The binder covers an acidic surface on an Activator of Hsp90 ATPase homolog 1-like protein from Bacillales. The patch is made mostly of glutamate-rich loops, with aromatic and aliphatic side chains from the loops and nearby strands lying among the charges. Every structure and every shift in binding described here comes from calculation, not experiment.

Target sequence: MIYQLYFSVSGEYEKIDYWVPLMNYFLSQSDTIEIHCWNEEAVVVEETKSMLKGSFETITENNLTIFKGNKALNVVTHLLSNNVNIEGEIKWFSIFLSKNSTTIFHSEHWGMEFFAPNVNEKDIAFIKSVMPIETNFNQYK

Starting nanobody: DVQLQESGGGLVQAGGSLRLSCAASGSIDSLYRLGWWRQAPGKEREFVARISTSGSSYLADSVKGRFTISIDSAENTLALQMNRLKPEDTAVYYCFAKDDRIYWGQGTQVTVSS

Predicted complex (target, then binder):
């Protein structure tokens, strides 16, 4: 059975130790990465641009800077190892993962809201194993 | 959109205290994060403190033990209590808030004289 899964942690939840395992799981299934940063987060925008070294297409839209490109080892390594800003939170407003132009997974609201449009029961069991107990899940067929 | 307005800035002697307030349009309880950044003349904006609506706080090392951040849900305000102020705390202090966007106030000047 395939489900759509929306899930979130409260803004009160301070630990983000779920984010790396969660992203690694879905990054392994993707071929394309899209990173959204608000323009107001100039440090994050410039750091991300520098890390990508022009390898991603850059678009400015609706007060966002959007970086889109093919999954590459250096990008994955950066996302999984250098993901916390000076405020102690996930750096990027949103990261969208896809395969063959089909949505795999969204990390949104600085890693506090998530969308997985095509997950089976094994995927859901994994997600629940890494997410905090207080995570709010909404599952649809 | 959330609109933010800072108040409480001013001139204070070194060793003194100030309390900054930030009033928000709409319910402050619906926001993920609230906090303060500051900018001294000729310097880049510097993180000061953030707080979640549950009251969990995170402060920059340069202000730990001297500053306290708090939310007053009844007054719908964010506050920054600044104690043992130093001349290097002189800056424009900006309130910020996050939901699906980031909002900034216009800033309030804090000047600490030696």
């Amino acid at each position: 059975m395939i489900y759509q899964l929306y899930f979130s942690v409260s803004g009160e939840y301070e630990k983000i130790d779920y984010w790396v395992p969660l992203m690694n799981y879905f990054l392994s299934q993707s071929d394309t990465i899209e990173i959204h940063c608000w323009n107001e987060e100039a440090v994050v925008v410039e750091e991300t641009k520098s890390m990508l070294k022009g390898s991603f297409e850059t678009i400015t839209e609706n007060n966002l800077t959007i970086f889109k490109g093919n999954k590459a080892l250096n990008v994955v390594t950066h996302l999984l190892s250098n993901n916390v800003n000076i405020e102690g939170e996930i750096k990027w407003f949103s990261i969208f993962l896809s395969k063959n132009s089909t949505t795999i997974f969204h990390s949104e609201h600085w890693g506090m809201e998530f969308f997985a449009p095509n997950v089976n029961e094994k995927d859901i069991a994994f997600i629940k194993s890494v997410m905090p107990i207080e995570t709010n899940f909404n599952q649809y067929k | 959109d959330v609109q933010l307005q800072e108040s409480g800035g001013g001139l204070v002697q070194a060793g003194g205290s100030l309390r900054l307030s930030c009033a928000a349009s709409g319910s402050i309880d619906s926001l993920y994060r609230l906090g303060w950044w500051r900018q001294a003349p000729g310097k880049e904006r510097e993180f000061v403190a953030r707080i979640s609506t549950s009251g969990s706080s995170y402060l920059a090392d340069s202000v730990k033990g001297r500053f306290t951040i708090s939310i007053d849900s009844a007054e719908n305000t964010l506050a920054l209590q600044m104690n043992r102020l130093k001349p290097e705390d002189t800056a424009v202090y900006y309130c910020f808030a996050k939901d699906d966007r980031i909002y900034w106030g216009q800033g309030t000047q804090v000047t600490v004289s030696s």

Residues are numbered sequentially along each chain, without an antibody numbering scheme. All edits are in the binder, and each variant is built on and compared with the baseline, the best design up to that point.

## Variant 1: S54G, S56L

In CDR2, Ser54 rests against target Glu12 and Ser56 against target Glu14. With S54G and S56L, predicted binding is stronger. The Gly54 backbone hydrogen-bonds to Glu12, as does binder Ser52, and Leu56 lies across both glutamates. Binder Arg33 and Arg50 lose their salt bridges to Glu14, so a closer loop fit may outweigh that cost. Both edits enter the baseline.

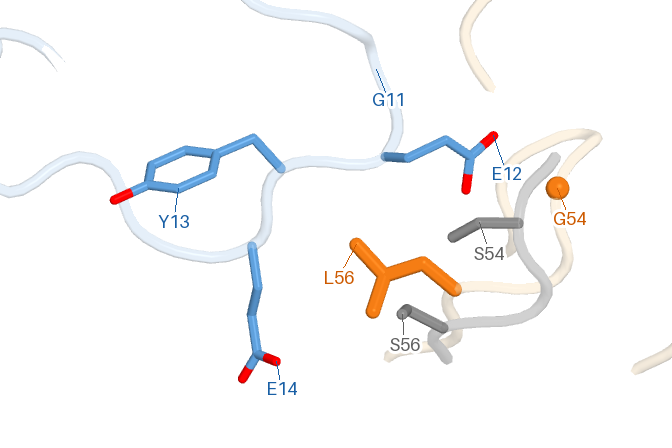
S56L and S54G near target Gly11, Glu12, Tyr13 and Glu14, with old side chains gray, new ones orange and target residues blue. In every panel, a dashed line is a polar contact in that particular model; the text follows the consensus of the predictions, so the two can differ.

## Variant 2: S52T

S52T adds a methyl group to the CDR2 serine that hydrogen-bonds to target Glu12. Predicted affinity is essentially unchanged. Thr52 keeps the bond and adds packing on Glu12, while binder Arg50 stops packing on target Glu89, perhaps an even trade. The baseline keeps serine.

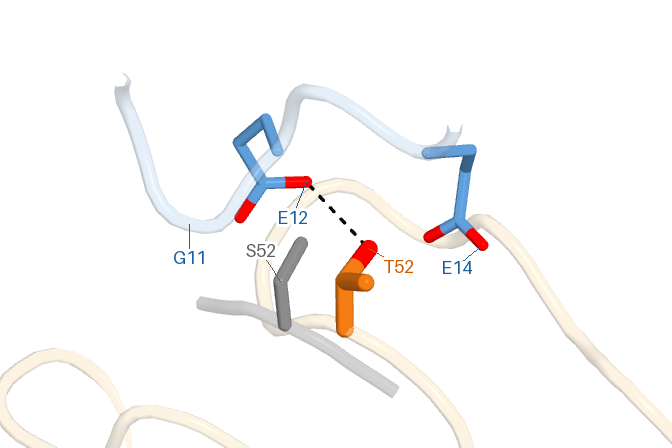
S52T beside target Gly11, Glu12 and Glu14.

## Variant 3: T53S, G54S, D99L, D100W

T53S and G54S alter CDR2, where Thr53 grazes target Glu12 and the Gly54 backbone bonds to it. D99L and D100W alter CDR3, where Asp99 brushes target His109 and Trp110, and Asp100 hydrogen-bonds to His109 and, through its backbone, to target Trp38. The set is predicted to be severely damaging and is dropped. No reliable complex emerges. Bulky hydrophobic groups may fit this part of CDR3 poorly, but no edit is isolated.

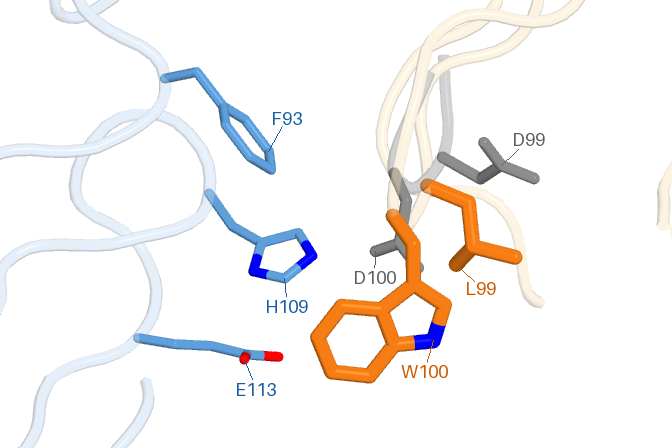
D100W and D99L with target Phe93, His109 and Glu113.

## Variant 4: D99Y, I102K

D99Y replaces the lightly engaged CDR3 aspartate, and I102K replaces an isoleucine lying against target Glu41 and Trp110. Predicted affinity falls sharply, and the baseline stands. The binder's placement becomes uncertain. Lysine could complement Glu41 yet cover the tryptophan less well, though Tyr99 could equally be responsible.

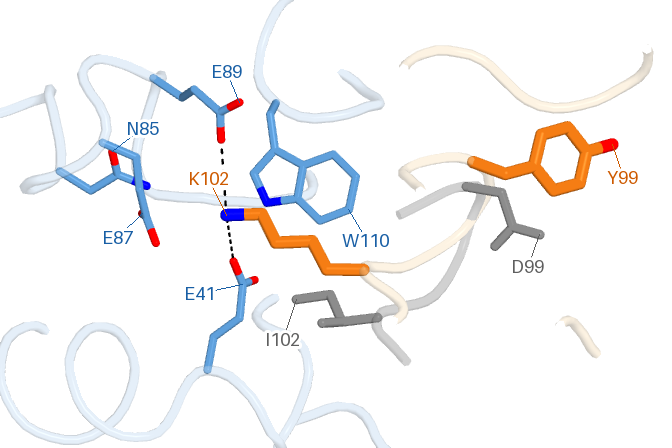
I102K and D99Y among target Glu41, Asn85, Glu87, Glu89 and Trp110.

## Variant 5: L34M, S52T, D99R, I102L

L34M changes a CDR1 residue with no consistent target contact, and S52T revisits the serine bonded to target Glu12. In CDR3, D99R reverses a charge at the fringe of target His109 and Trp110, while I102L reshapes the side chain on target Glu41 and Trp110. This variant is far superior by the score, and all four edits are carried forward.

Leu102 extends its packing to target Glu40. Thr52 bonds to the Glu12 backbone and lies against Glu12 and target Glu14. Binder Arg50 regains its Glu14 salt bridge and binder Arg33 reaches the backbone of target Tyr13, although binder Lys98 loses its bridge to target Glu89. Met34 stays out of contact and Arg99 remains peripheral, where its charge may suit the acidic surface. S52T alone was neutral, so the gain presumably needs at least one of the other edits.

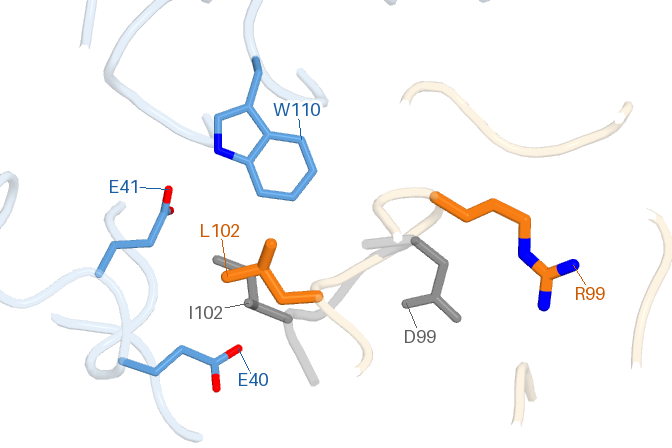
I102L and D99R with target Glu40, Glu41 and Trp110.

## Variant 6: R33E

R33E reverses the charge of a CDR1 arginine that pairs with target Glu89 and hydrogen-bonds to the backbone of target Gly11 and Tyr13. Predicted binding is much weaker, so Arg33 stays. The model finds no dependable binding position. Glutamate cannot donate those hydrogen bonds and would probably repel Glu89.

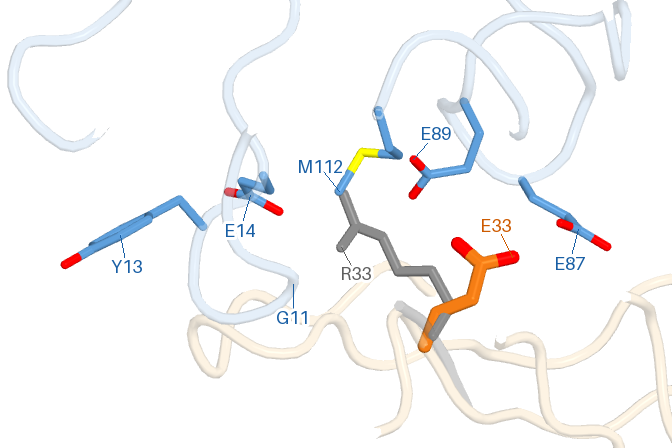
R33E laid onto the earlier design's pose, with target Gly11, Tyr13, Glu14, Glu87, Glu89 and Met112.

## Variant 7: L31R

Leu31 in CDR1 makes only glancing contact with target Gly11. L31R is predicted to be highly damaging and is discarded. The complex is too uncertain to interpret, and the old contact does not explain the loss. Leucine may support the loop's shape; in any case, added positive charge is not automatically helpful.

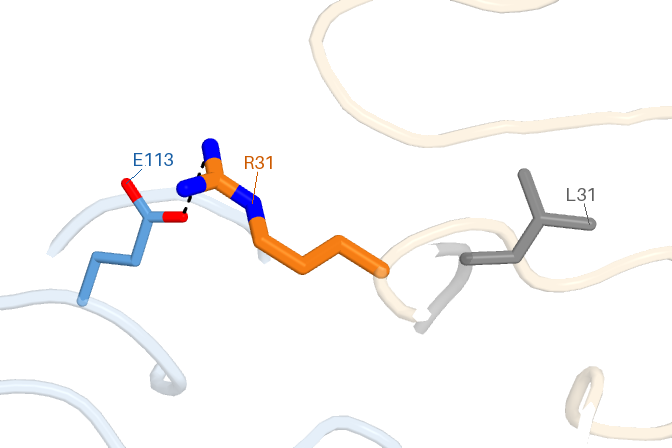
L31R with target Glu113.

## Variant 8: R33K, R50Y, T52H, L102N

R33K and R50Y replace the arginines paired with target Glu89; Arg50, in CDR2, also binds target Glu14 and the backbone of target Glu87. T52H changes the threonine against target Glu12 and Glu14, and L102N the leucine on target Glu40, Glu41 and Trp110. Predicted affinity drops steeply, leaving the baseline in place. No convincing docked arrangement remains. Lysine keeps the charge but lacks arginine's broad hydrogen-bonding group, one of several plausible causes.

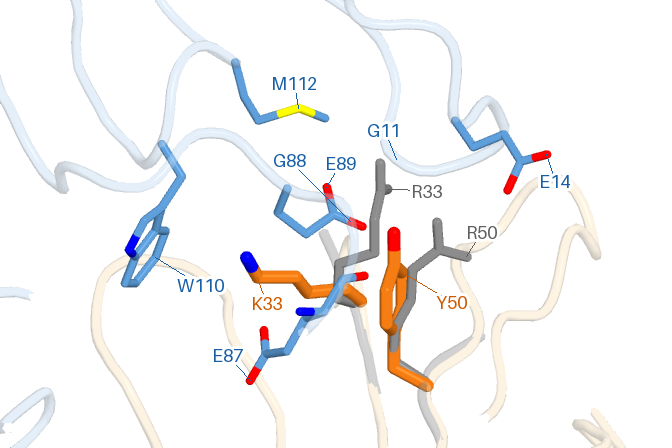
R33K and R50Y laid onto the earlier design's pose, with target Gly11, Glu14, Glu87, Gly88, Glu89, Trp110 and Met112.

## Variant 9: T53S, D100E

Thr53 now packs on target Gly11 and hydrogen-bonds to the backbone of Gly11 and target Glu12, while Asp100 only skims target Trp38, Phe93 and His109. Combining T53S with D100E gives a design that is inferior by the score and is not kept. Ser53 preserves the hydrogen bonds but loses the packing, and Glu100 stays marginal. The missing methyl group is a likely cause, though the longer acid may contribute.

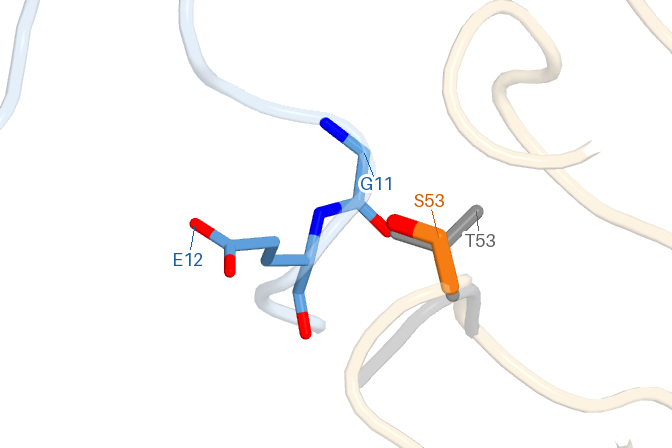
T53S beside target Gly11 and Glu12.

## Variant 10: F96K

F96K replaces a phenylalanine at the base of CDR3 that leans on target Glu87. Predicted affinity rises. Lys96 forms a salt bridge with that glutamate, which binder Lys98 also engages. A countercharge probably serves this carboxylate better than an aromatic ring does, and Lys96 joins the baseline.

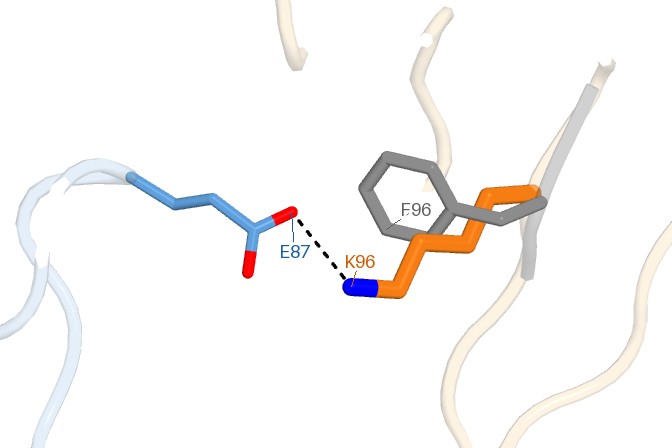
F96K beside target Glu87.

## Variant 11: R33D, Y58R, K98A, L102E

R33D changes the partner of target Glu89, and Y58R a CDR2 tyrosine resting on target Glu87. K98A removes a lysine that bridges to Glu87 and packs on target Trp110, while L102E alters the leucine against target Glu40, Glu41 and Trp110. The modelled binding is far weaker, and none of the edits is retained. The binder has no well-supported placement, plausibly because new acids face glutamates just as favorable charge pairs disappear.

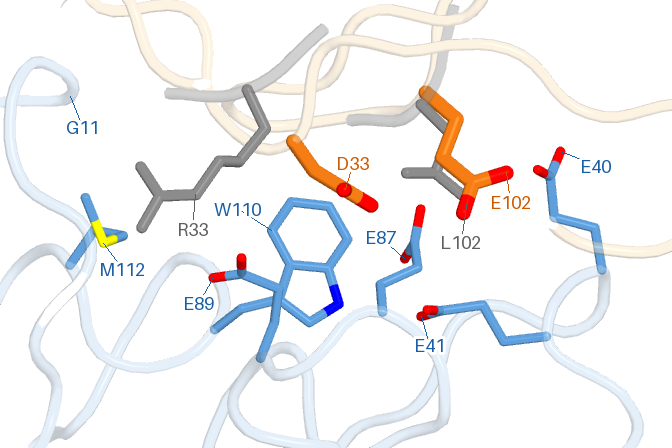
R33D and L102E laid onto the earlier design's pose, with target Gly11, Glu40, Glu41, Glu87, Glu89, Trp110 and Met112.

## Variant 12: R50I

Arg50 links target Glu14 and Glu89 through salt bridges and hydrogen-bonds to the backbone of target Glu87. R50I brings a large fall in predicted affinity, so the arginine remains. The complex cannot be modelled with confidence. A short, nonpolar side chain can supply none of these interactions and likely leaves neighboring acids uncompensated.

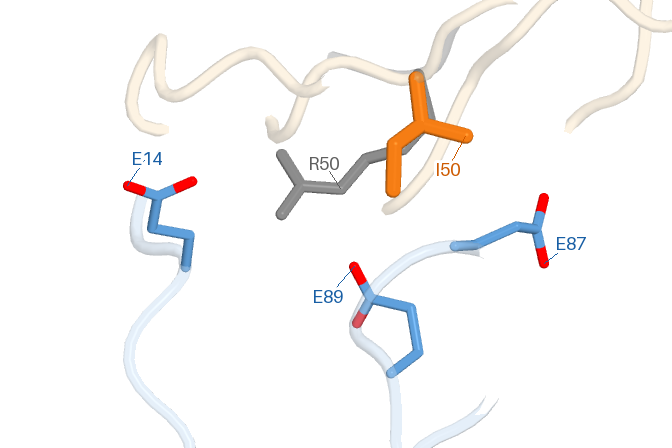
R50I laid onto the earlier design's pose, with target Glu14, Glu87 and Glu89.

## Variant 13: R33N, G54A, L56W, Y58N

R33N neutralizes the arginine that holds target Gly11, Tyr13 and Glu89. In CDR2, G54A, L56W and Y58N change residues that respectively graze target Gly11 and Glu12, pack on target Glu14 and pack on target Glu87. The result is markedly inferior by the score and is set aside.

Ala54 packs on Glu12, Trp56 bonds to the Glu12 backbone and covers Tyr13 and Glu14, and Asn58 bonds to the Glu87 backbone. However, Asn33 keeps only a hydrogen bond and packing with Glu89, and binder Arg50 loses its salt bridges. The new contacts apparently cannot make up for the disrupted charge network.

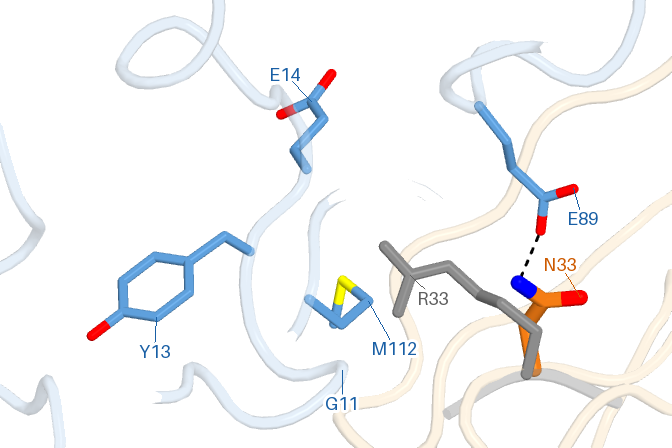
R33N with target Gly11, Tyr13, Glu14, Glu89 and Met112.

## Variant 14: Y32F, T52S, L56S, K96F

Y32F removes the hydroxyl from a CDR1 tyrosine that hydrogen-bonds to target Glu113 and packs on it and on target His109 and Met112. T52S, L56S and K96F restore starting residues, replacing the threonine along target Glu12 to Glu14, the leucine on Glu14 and the lysine paired with target Glu87. Together they are predicted to be very damaging, and the baseline holds.

Phe32 loses the hydrogen bond and the Met112 contact, and Phe96 gives up the salt bridge. Ser52 bonds to Glu14 but loses its packing, Ser56 still touches Glu14, and binder Thr53 loses its bonds to target Gly11. Several losses probably add up.

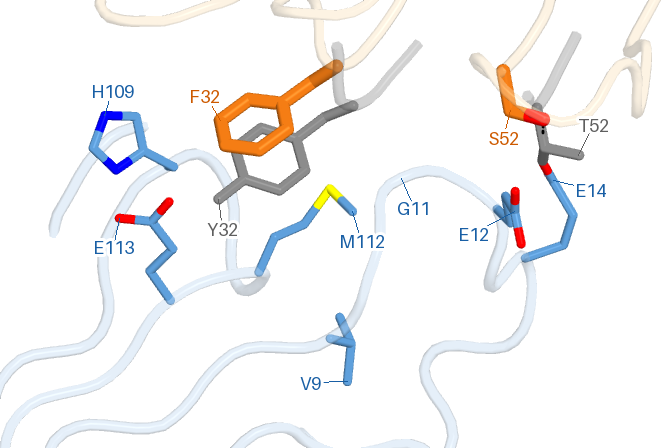
Y32F and T52S with target Val9, Gly11, Glu12, Glu14, His109, Met112 and Glu113.

## Variant 15: Y58L

Y58L puts an aliphatic side chain in place of the tyrosine against target Glu87. The edit is predicted to be tolerated, with no clear gain, and the baseline keeps Tyr58. Leucine packs on the same glutamate, suggesting that neither the ring nor the hydroxyl is required.

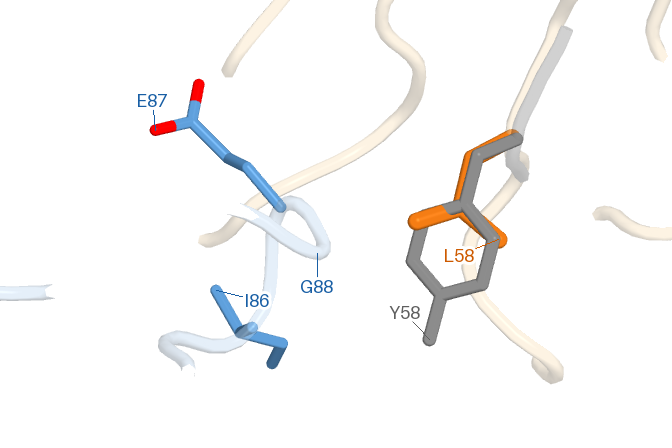
Y58L beside target Ile86, Glu87 and Gly88.

## Variant 16: R50H, K98R, R99F, R101G

R50H replaces the link between target Glu14 and Glu89. In CDR3, K98R changes the lysine on target Glu87 and Trp110, R99F the arginine skirting target His109 and Trp110, and R101G the arginine lying on target Trp38. Predicted binding weakens greatly, and the set is dropped. No trustworthy pose is obtained. Given R50I, losing Arg50 may be sufficient, so little can be concluded about the CDR3 edits.

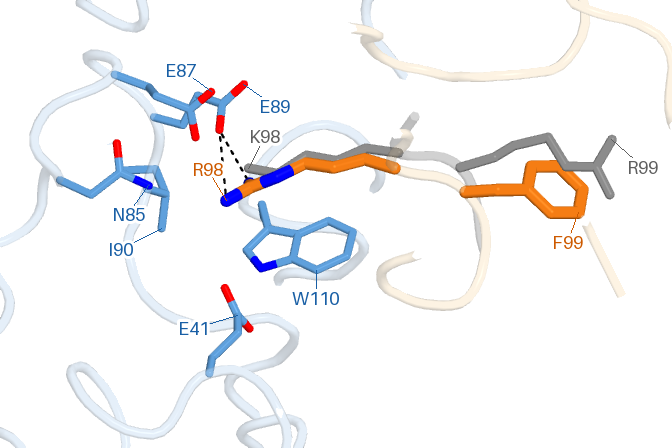
K98R and R99F among target Glu41, Asn85, Glu87, Glu89, Ile90 and Trp110.

## Variant 17: G54T, L56G, R99Y, D100E

G54T enlarges the glycine near target Gly11 and Glu12, and L56G strips the side chain covering target Glu14. R99Y and D100E change CDR3 residues in slight contact around target His109. By the score, this variant is far inferior and is not adopted.

Thr54 packs on Glu12, but Gly56 hardly reaches Glu14. Binder Thr52 and Thr53 lose hydrogen bonds to the target backbone, and framework Trp104 loses one to target Glu40. Tyr99 and Glu100 remain peripheral. A loosened CDR2 and a more negative CDR3 could both contribute.

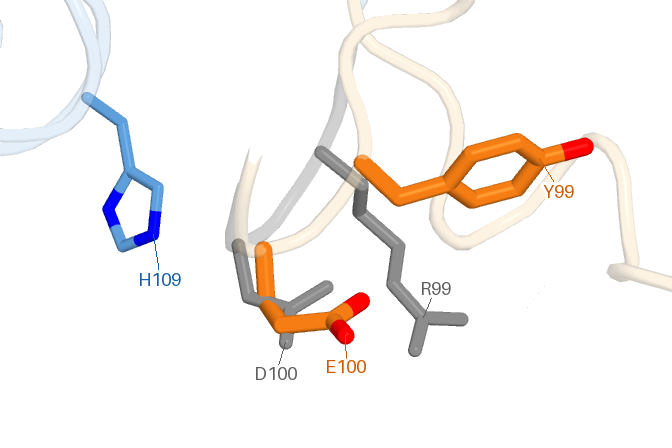
D100E and R99Y with target His109.

## What this target wants from a binder

The best design overall is variant 10, which carries L34M, S52T, S54G, S56L, F96K, D99R and I102L. Its predicted binding is much stronger than that of the starting nanobody, and its interface is modelled with confidence.

Final sequence: DVQLQESGGGLVQAGGSLRLSCAASGSIDSLYRMGWWRQAPGKEREFVARITTGGLSYLADSVKGRFTISIDSAENTLALQMNRLKPEDTAVYYCKAKRDRLYWGQGTQVTVSS

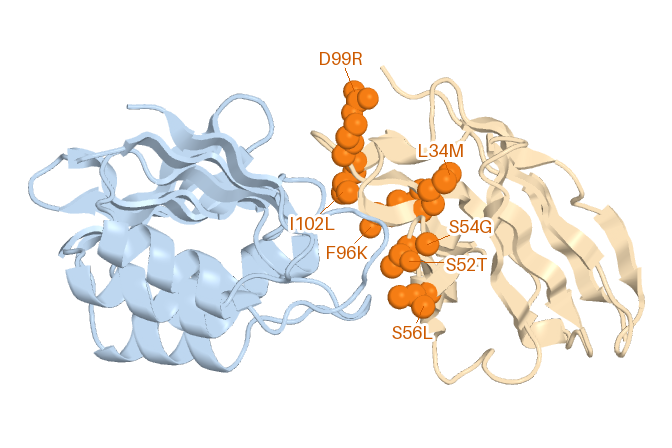
The whole final complex, with the target pale blue, the binder pale orange and side chains that differ from the start as orange spheres.

The predictions favor well-placed positive charges against the target's glutamates: binder Arg33 on Glu89, Arg50 between Glu14 and Glu89, and Lys96 and Lys98 on Glu87. Single edits support this at positions 33, 50 and 96.

Around these charges, the favored CDR2 has threonines at 52 and 53 to bond to the backbone of target Gly11 and Glu12, followed by Gly54 and a leucine at 56 over target Glu14. Position 58 accepts tyrosine or leucine. Binder Tyr32 supplies a ring and hydroxyl to target His109, Met112 and Glu113, Arg101 lies on target Trp38, and Leu102 gives nonpolar cover to target Trp110. The framework Trp37 and Phe47 pack on target Ile86 and Glu87, and Trp104 bonds to target Glu40, though these three were never varied.

The predictions argue against replacing Arg33 or Arg50, and against arginine at 31. Charged or polar residues at 102, large hydrophobic ones at 99 and replacements for Asp100 also accompany weaker predicted binding, but only in combination with other edits, so those cautions are less certain.